# Reshaping a nanobody against an archaeal YhbY protein

Our starting design is a nanobody (VHH) modelled against a YhbY family RNA-binding protein from Archaea.

Target sequence: MVDKTTRKEIITSLGPETPSVIIGRNGLTQAVVDEIASQLKKKGAIKISLHPSIEHRDSFVETLCKSTDAELVDLRGRKAILYRKR

Starting nanobody: QVQLVESGGGLVQAGGSLRLSCAASGSDNLRPEMGWYRQAPGKQREVVATSVYRGKTEYADSVKGRFTISRDNDKNTVDLQMNNLKPEDTADYYCRAEVLTPSGEPLDYWGQGTQVTVSS

Residues are numbered sequentially along each chain, without an antibody numbering scheme. Every structure here is a prediction, and each verdict on binding is computed from it rather than measured.

All three binding loops reach the target. In CDR1, L30 lies against target L28, Q30 and V33, P32 rests on target T63, and E33 forms a salt bridge with target K66. In CDR2, Y53 hydrogen-bonds to target D34 while R54 pairs with its charge. CDR3 sets L100 against target L28, F60 and T63, and S103 makes backbone hydrogen bonds with target E55 and H56.

Each mutant is built on, and compared with, the best design so far, called the current lead.

## G104->S

What happens when this CDR3 glycine becomes serine?

Result: A predicted loss. G104 only grazes target H56, S59 and F60, and the mutant cannot be placed with confidence. Glycine may supply a backbone shape or close approach that serine makes difficult.

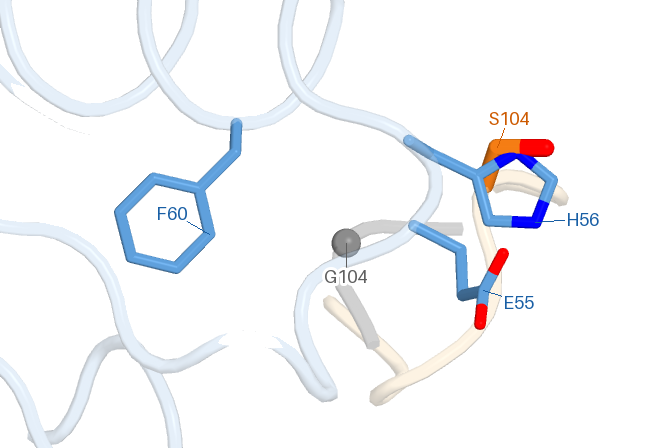
G104->S overlaid on the earlier pose near target E55, H56 and F60, with the old side chain gray, the new one orange and target residues blue. The close-ups each come from a single predicted structure, whose polar contacts are dashed; the text goes by what most predictions agree on, which may be fewer bonds.

## R31->K

Can lysine stand in for arginine in CDR1?

Result: The predicted effect is negative. R31 just brushes target Q30, and lysine keeps its positive charge, yet the mutant has no reliable pose. So faint a contact does not explain the loss.

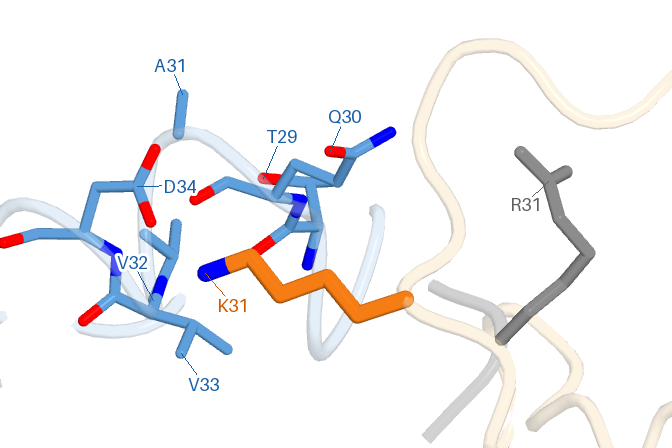
R31->K overlaid on the earlier pose, beside target T29 through D34.

## R54->Y

How does tyrosine fare at this CDR2 position?

Result: This is a predicted loss. R54 pairs with target D34 and leans on target A37. The mutant's placement is uncertain, but a neutral tyrosine cannot form that salt bridge, which is a plausible cause.

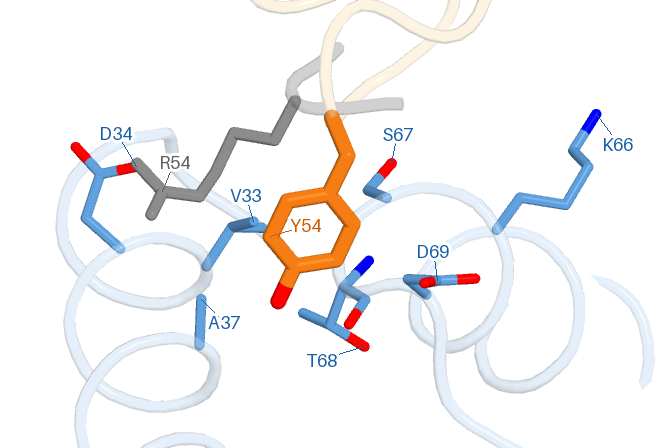
R54->Y overlaid on the earlier pose, near target V33, D34, A37 and S67.

## P32->T

What does replacing the CDR1 proline with threonine do?

Result: It brings a large predicted gain and becomes the current lead. Both residues rest on target T63, so the differences lie nearby. Binder V52 now touches target S67, and the Y53 backbone hydrogen-bonds to it, while binder L30 leaves target L28. Removing proline's ring frees the backbone, which may let the loops settle better against this helix.

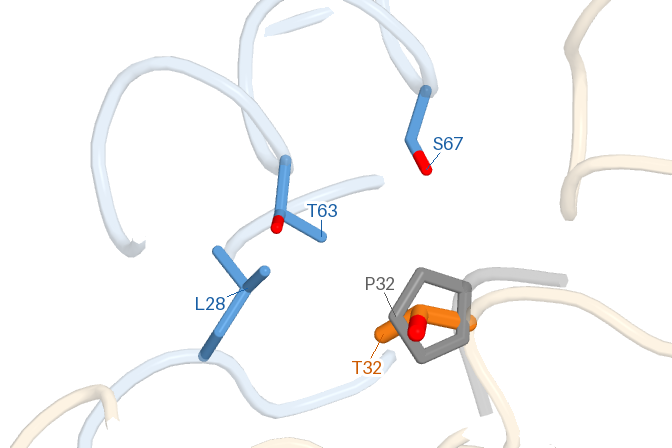
P32->T with target L28, T63 and S67.

## L30->Y

Does tyrosine suit this CDR1 position better than leucine?

Result: Yes, the predicted effect is positive, and Y30 joins the current lead. Leucine was touching only target Q30. Tyrosine spreads across target L28, T29, Q30, V33 and T63 and hydrogen-bonds to target S67, though binder V52 loses its contact there. A broad ring with a polar tip seems well matched to this mix of greasy and polar surface.

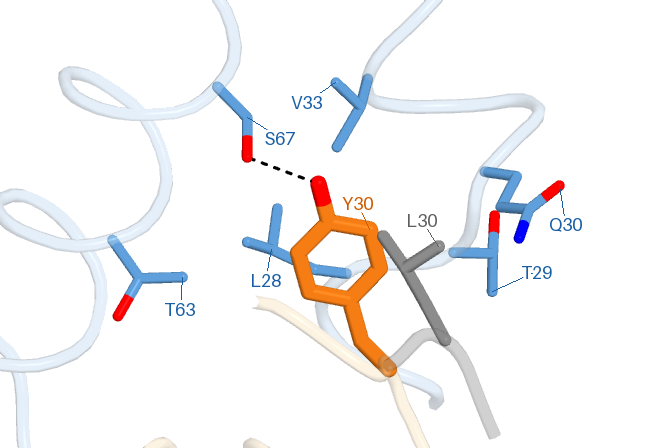
L30->Y among target L28, T29, Q30, V33, T63 and S67.

## L100->G

What if this CDR3 leucine gives way to glycine?

Result: A large predicted loss follows. L100 covers target L28, F60 and T63, and without it no dependable pose emerges. Glycine probably leaves this largely hydrophobic patch unfilled and may also loosen the loop.

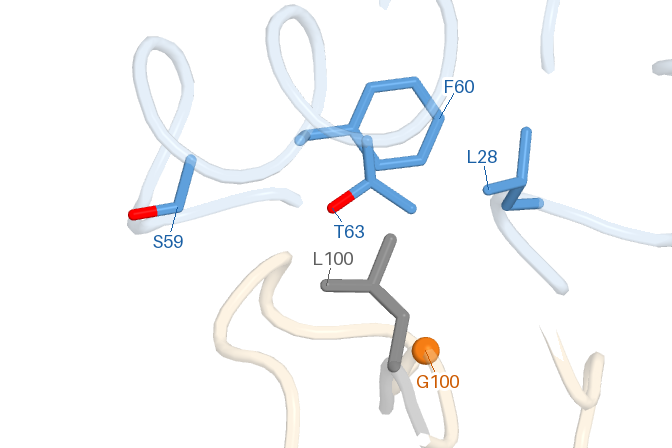
L100->G with target L28, S59, F60 and T63.

## R31->I + E105->V

How do two hydrophobic replacements, in CDR1 and CDR3, work together?

Result: The pair gives a predicted gain, and both changes enter the current lead. Neither R31 nor I31 holds a steady target contact. V105 sits against target H56 as glutamate did, and framework residue N73 gains a backbone hydrogen bond to target Q30. Valine may offer the histidine ring a better nonpolar surface, but neither change can be credited separately.

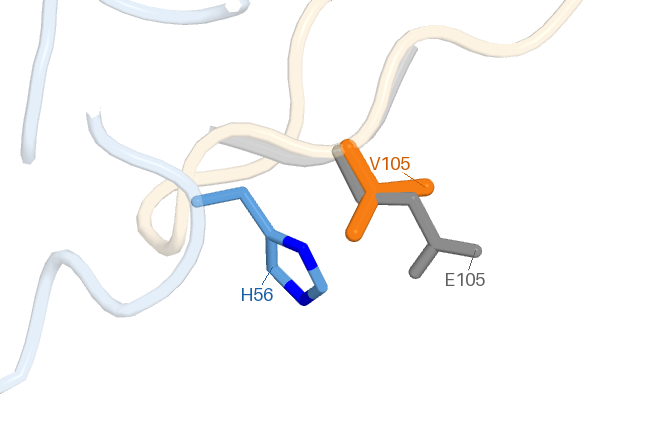
E105->V, from the double mutant, beside target H56.

## P106->L

Can leucine take over from this CDR3 proline?

Result: The predicted effect is strongly negative. P106 sits snugly on target S59, whereas leucine only skims target S59 and T63. The backbone bond from binder Y53 to target S67 also disappears. This proline may hold CDR3 in a shape that seats the rest of the nanobody.

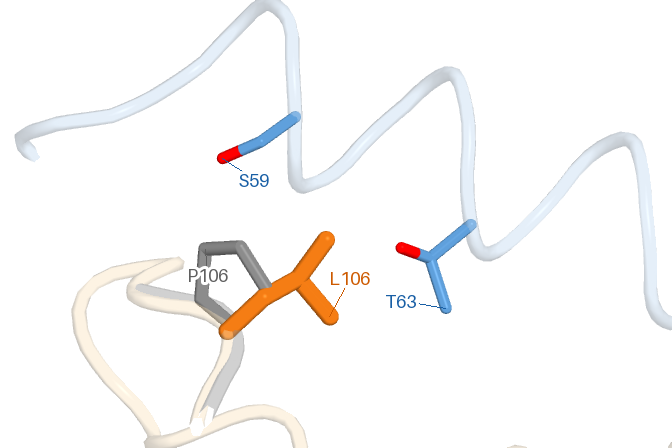
P106->L beside target S59 and T63.

## G104->T

What does threonine do in place of the CDR3 glycine?

Result: It causes a large predicted loss. In the current lead, the G104 backbone hydrogen-bonds to target S59, while the mutant has no trustworthy pose. As with serine, adding a side chain may obstruct the loop's close approach.

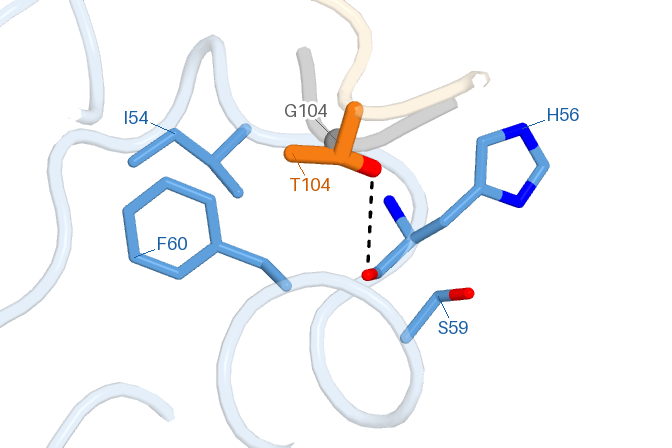
G104->T near target I54, H56, S59 and F60.

## V105->L

Does a longer hydrophobic side chain matter here in CDR3?

Result: The predicted effect is about neutral, and the current lead keeps valine. Both residues lie against target H56, so the extra carbon apparently finds nothing more to grip.

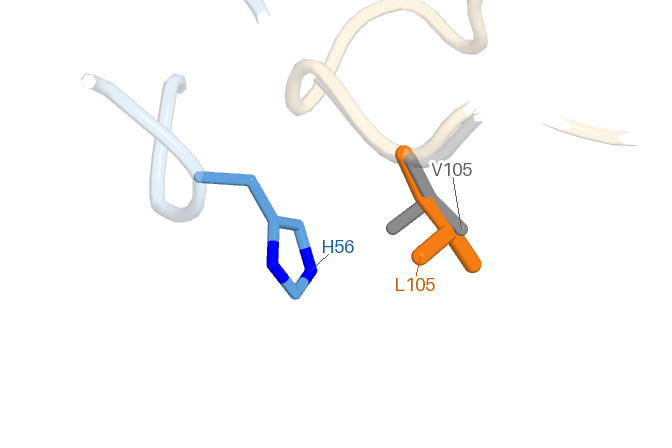
V105->L beside target H56.

## T32->P + L100->M

What comes of restoring the CDR1 proline while putting methionine in CDR3?

Result: Together they give a large predicted loss. P32 still touches target T63, and M100 keeps target F60 and T63 but misses L28. Binder Y30 loses target T63 and binder Y53 loses its backbone bond to target S67, although binder E33 regains its salt bridge with target K66. Undoing the earlier P32->T gain could account for much of this, so methionine's share is unclear.

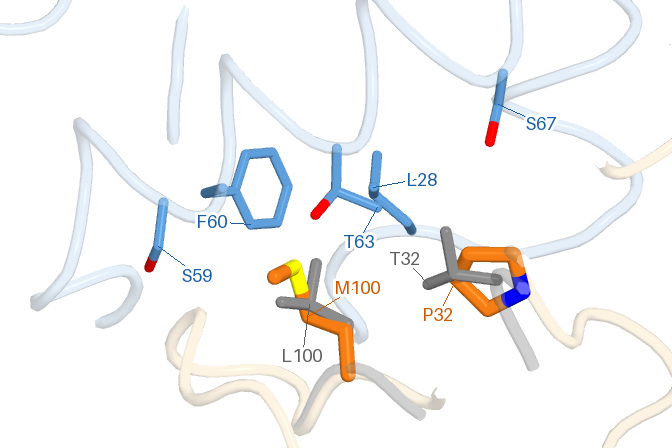
T32->P + L100->M with target L28, S59, F60, T63 and S67.

## Y53->E

How does glutamate compare with tyrosine in CDR2?

Result: The predicted effect is sharply negative. Y53 covers target Q30, V33 and D34 and hydrogen-bonds to D34 and, through its backbone, S67. Glutamate manages a hydrogen bond to target Q30 but puts a negative charge beside target D34. Repulsion and the missing ring probably both hurt. Elsewhere, binder Y30 trades packing on target T63 for S67, and binder N73 loses its bond to target Q30.

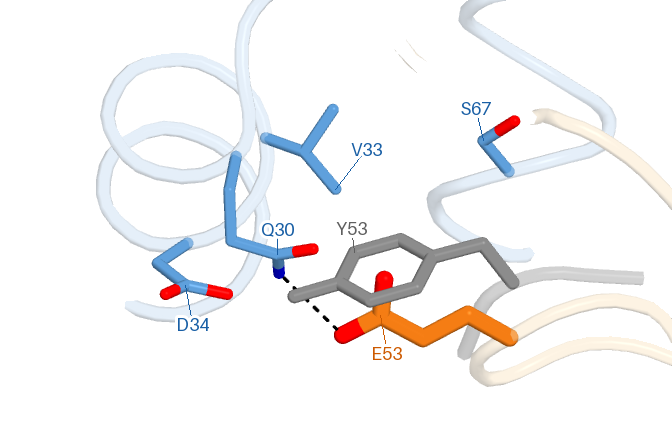
Y53->E among target Q30, V33, D34 and S67.

## G104->S

How does serine at this CDR3 position fare in the current lead?

Result: This time the predicted loss is large. Serine presses against target H56 and F60, and the backbone bond to target S59 is gone. Farther away, binder R54 shifts from target A37 to S67, binder N73 releases target Q30, and a salt bridge between binder E98 and target K66 breaks. Even a small side chain appears to push the interface out of alignment.

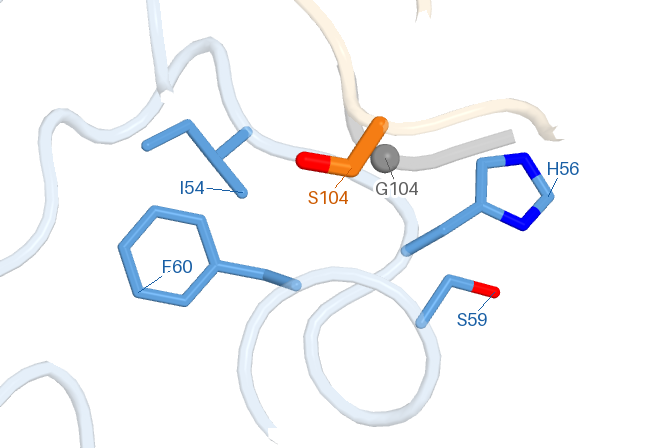
G104->S with target I54, H56, S59 and F60.

## R54->Y

And what does tyrosine do at this CDR2 position in the current lead?

Result: The mutant shows a large predicted loss. Y54 touches target V33, D34, A37 and T68, but a hydrogen bond replaces the salt bridge to D34. Binder Y53 swaps its backbone bond to target S67 for a hydrogen bond to Q30, while binder Y30 loses target T63 and binder N73 loses target Q30. Wider contact apparently cannot make up for the missing charge and disturbed neighbors.

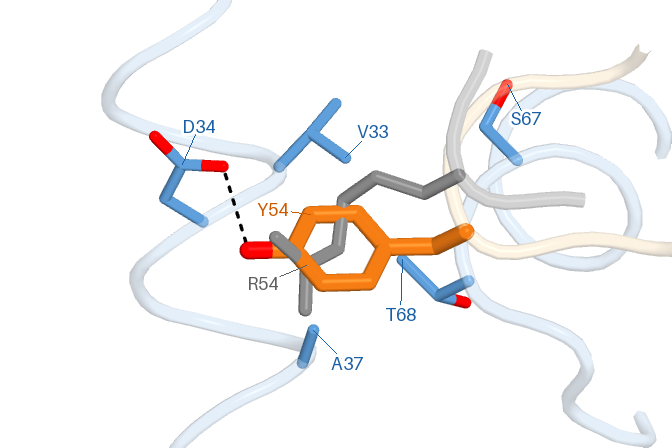
R54->Y among target V33, D34, A37, S67 and T68.

## S103->N

What happens when asparagine replaces this CDR3 serine?

Result: Predicted binding is essentially unchanged, and serine stays. Both versions bond backbone to backbone with target E55 and H56, which likely explains why the side chain swap matters so little.

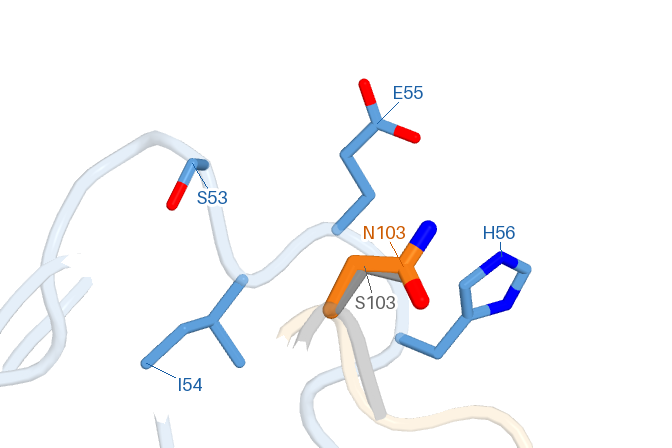
S103->N beside target S53, I54, E55 and H56.

## R54->K + V105->A

What is the effect of lysine in CDR2 combined with alanine in CDR3?

Result: The combination is a predicted loss. K54 preserves the salt bridge with target D34 but lacks arginine's packing against D34 and A37. A105 still reaches target H56, with less surface to offer. Thinner packing at either site could be responsible.

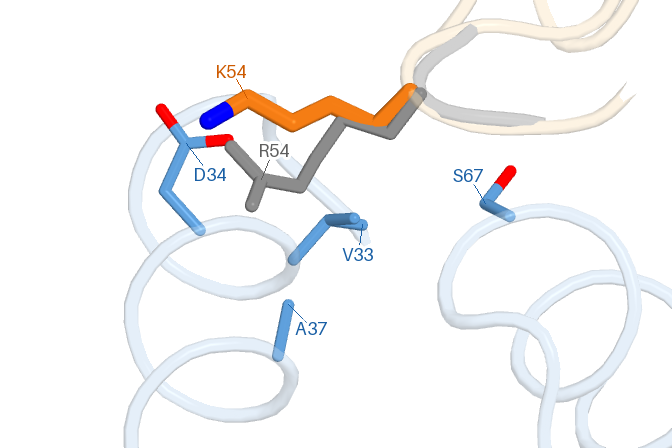
R54->K, from the double mutant, near target V33, D34, A37 and S67.

## E98->W + G104->S

How does CDR3 respond to tryptophan and serine together?

Result: The predicted effect is heavily negative. W98 gives up the salt bridge with target K66 and finds no lasting contact, while S104 again exchanges the backbone bond to target S59 for packing on H56 and F60. Binder L100 slides off target L28 and F60 toward S59. G104->S is a large predicted loss alone, so tryptophan's own cost is unknown.

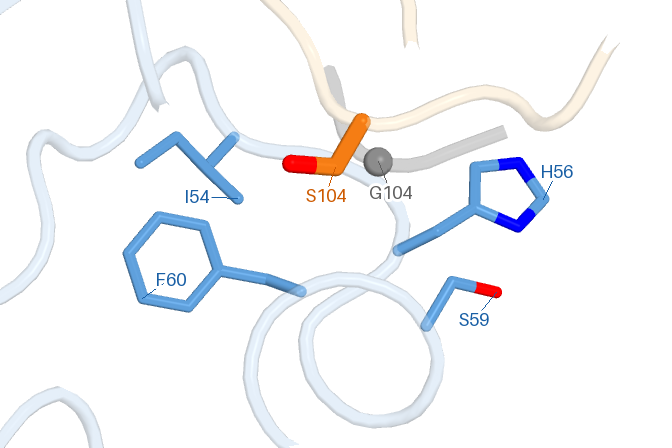
G104->S, from the double mutant, near target I54, H56, S59 and F60.

## What this target wants from a binder

The best design carries L30->Y + R31->I + P32->T + E105->V. It is a large predicted gain over the start, with a confidently modelled interface.

Final nanobody: QVQLVESGGGLVQAGGSLRLSCAASGSDNYITEMGWYRQAPGKQREVVATSVYRGKTEYADSVKGRFTISRDNDKNTVDLQMNNLKPEDTADYYCRAEVLTPSGVPLDYWGQGTQVTVSS

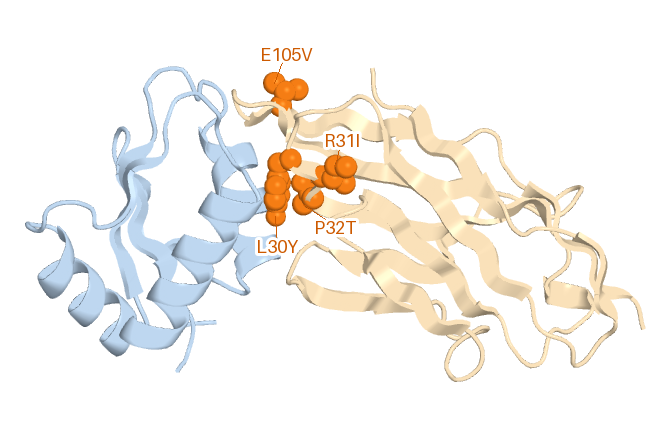
The whole final complex, with the target pale blue, the binder pale orange and side chains that differ from the start as orange spheres.

In CDR1, the predictions favor tyrosine at binder position 30, spanning target L28, V33 and T63 and bonding to S67, with threonine rather than proline at binder position 32. Around target D34, they favor the ring and hydroxyl of binder Y53 and the charge and packing of binder R54.

In CDR3, they favor L100 on the hydrophobic patch at target L28 and F60, with G104 and P106 against target S59. Binder E98 supplies a charge partner for target K66, though it is never changed alone. There is more freedom at binder position 103, where serine or asparagine preserves the backbone bonds, and at 105, where valine or leucine serves against target H56.

The predictions argue against an acid beside target D34, tyrosine in place of binder R54, stripping the side chain from binder L100, leucine in place of binder P106, and adding even a small side chain at binder G104.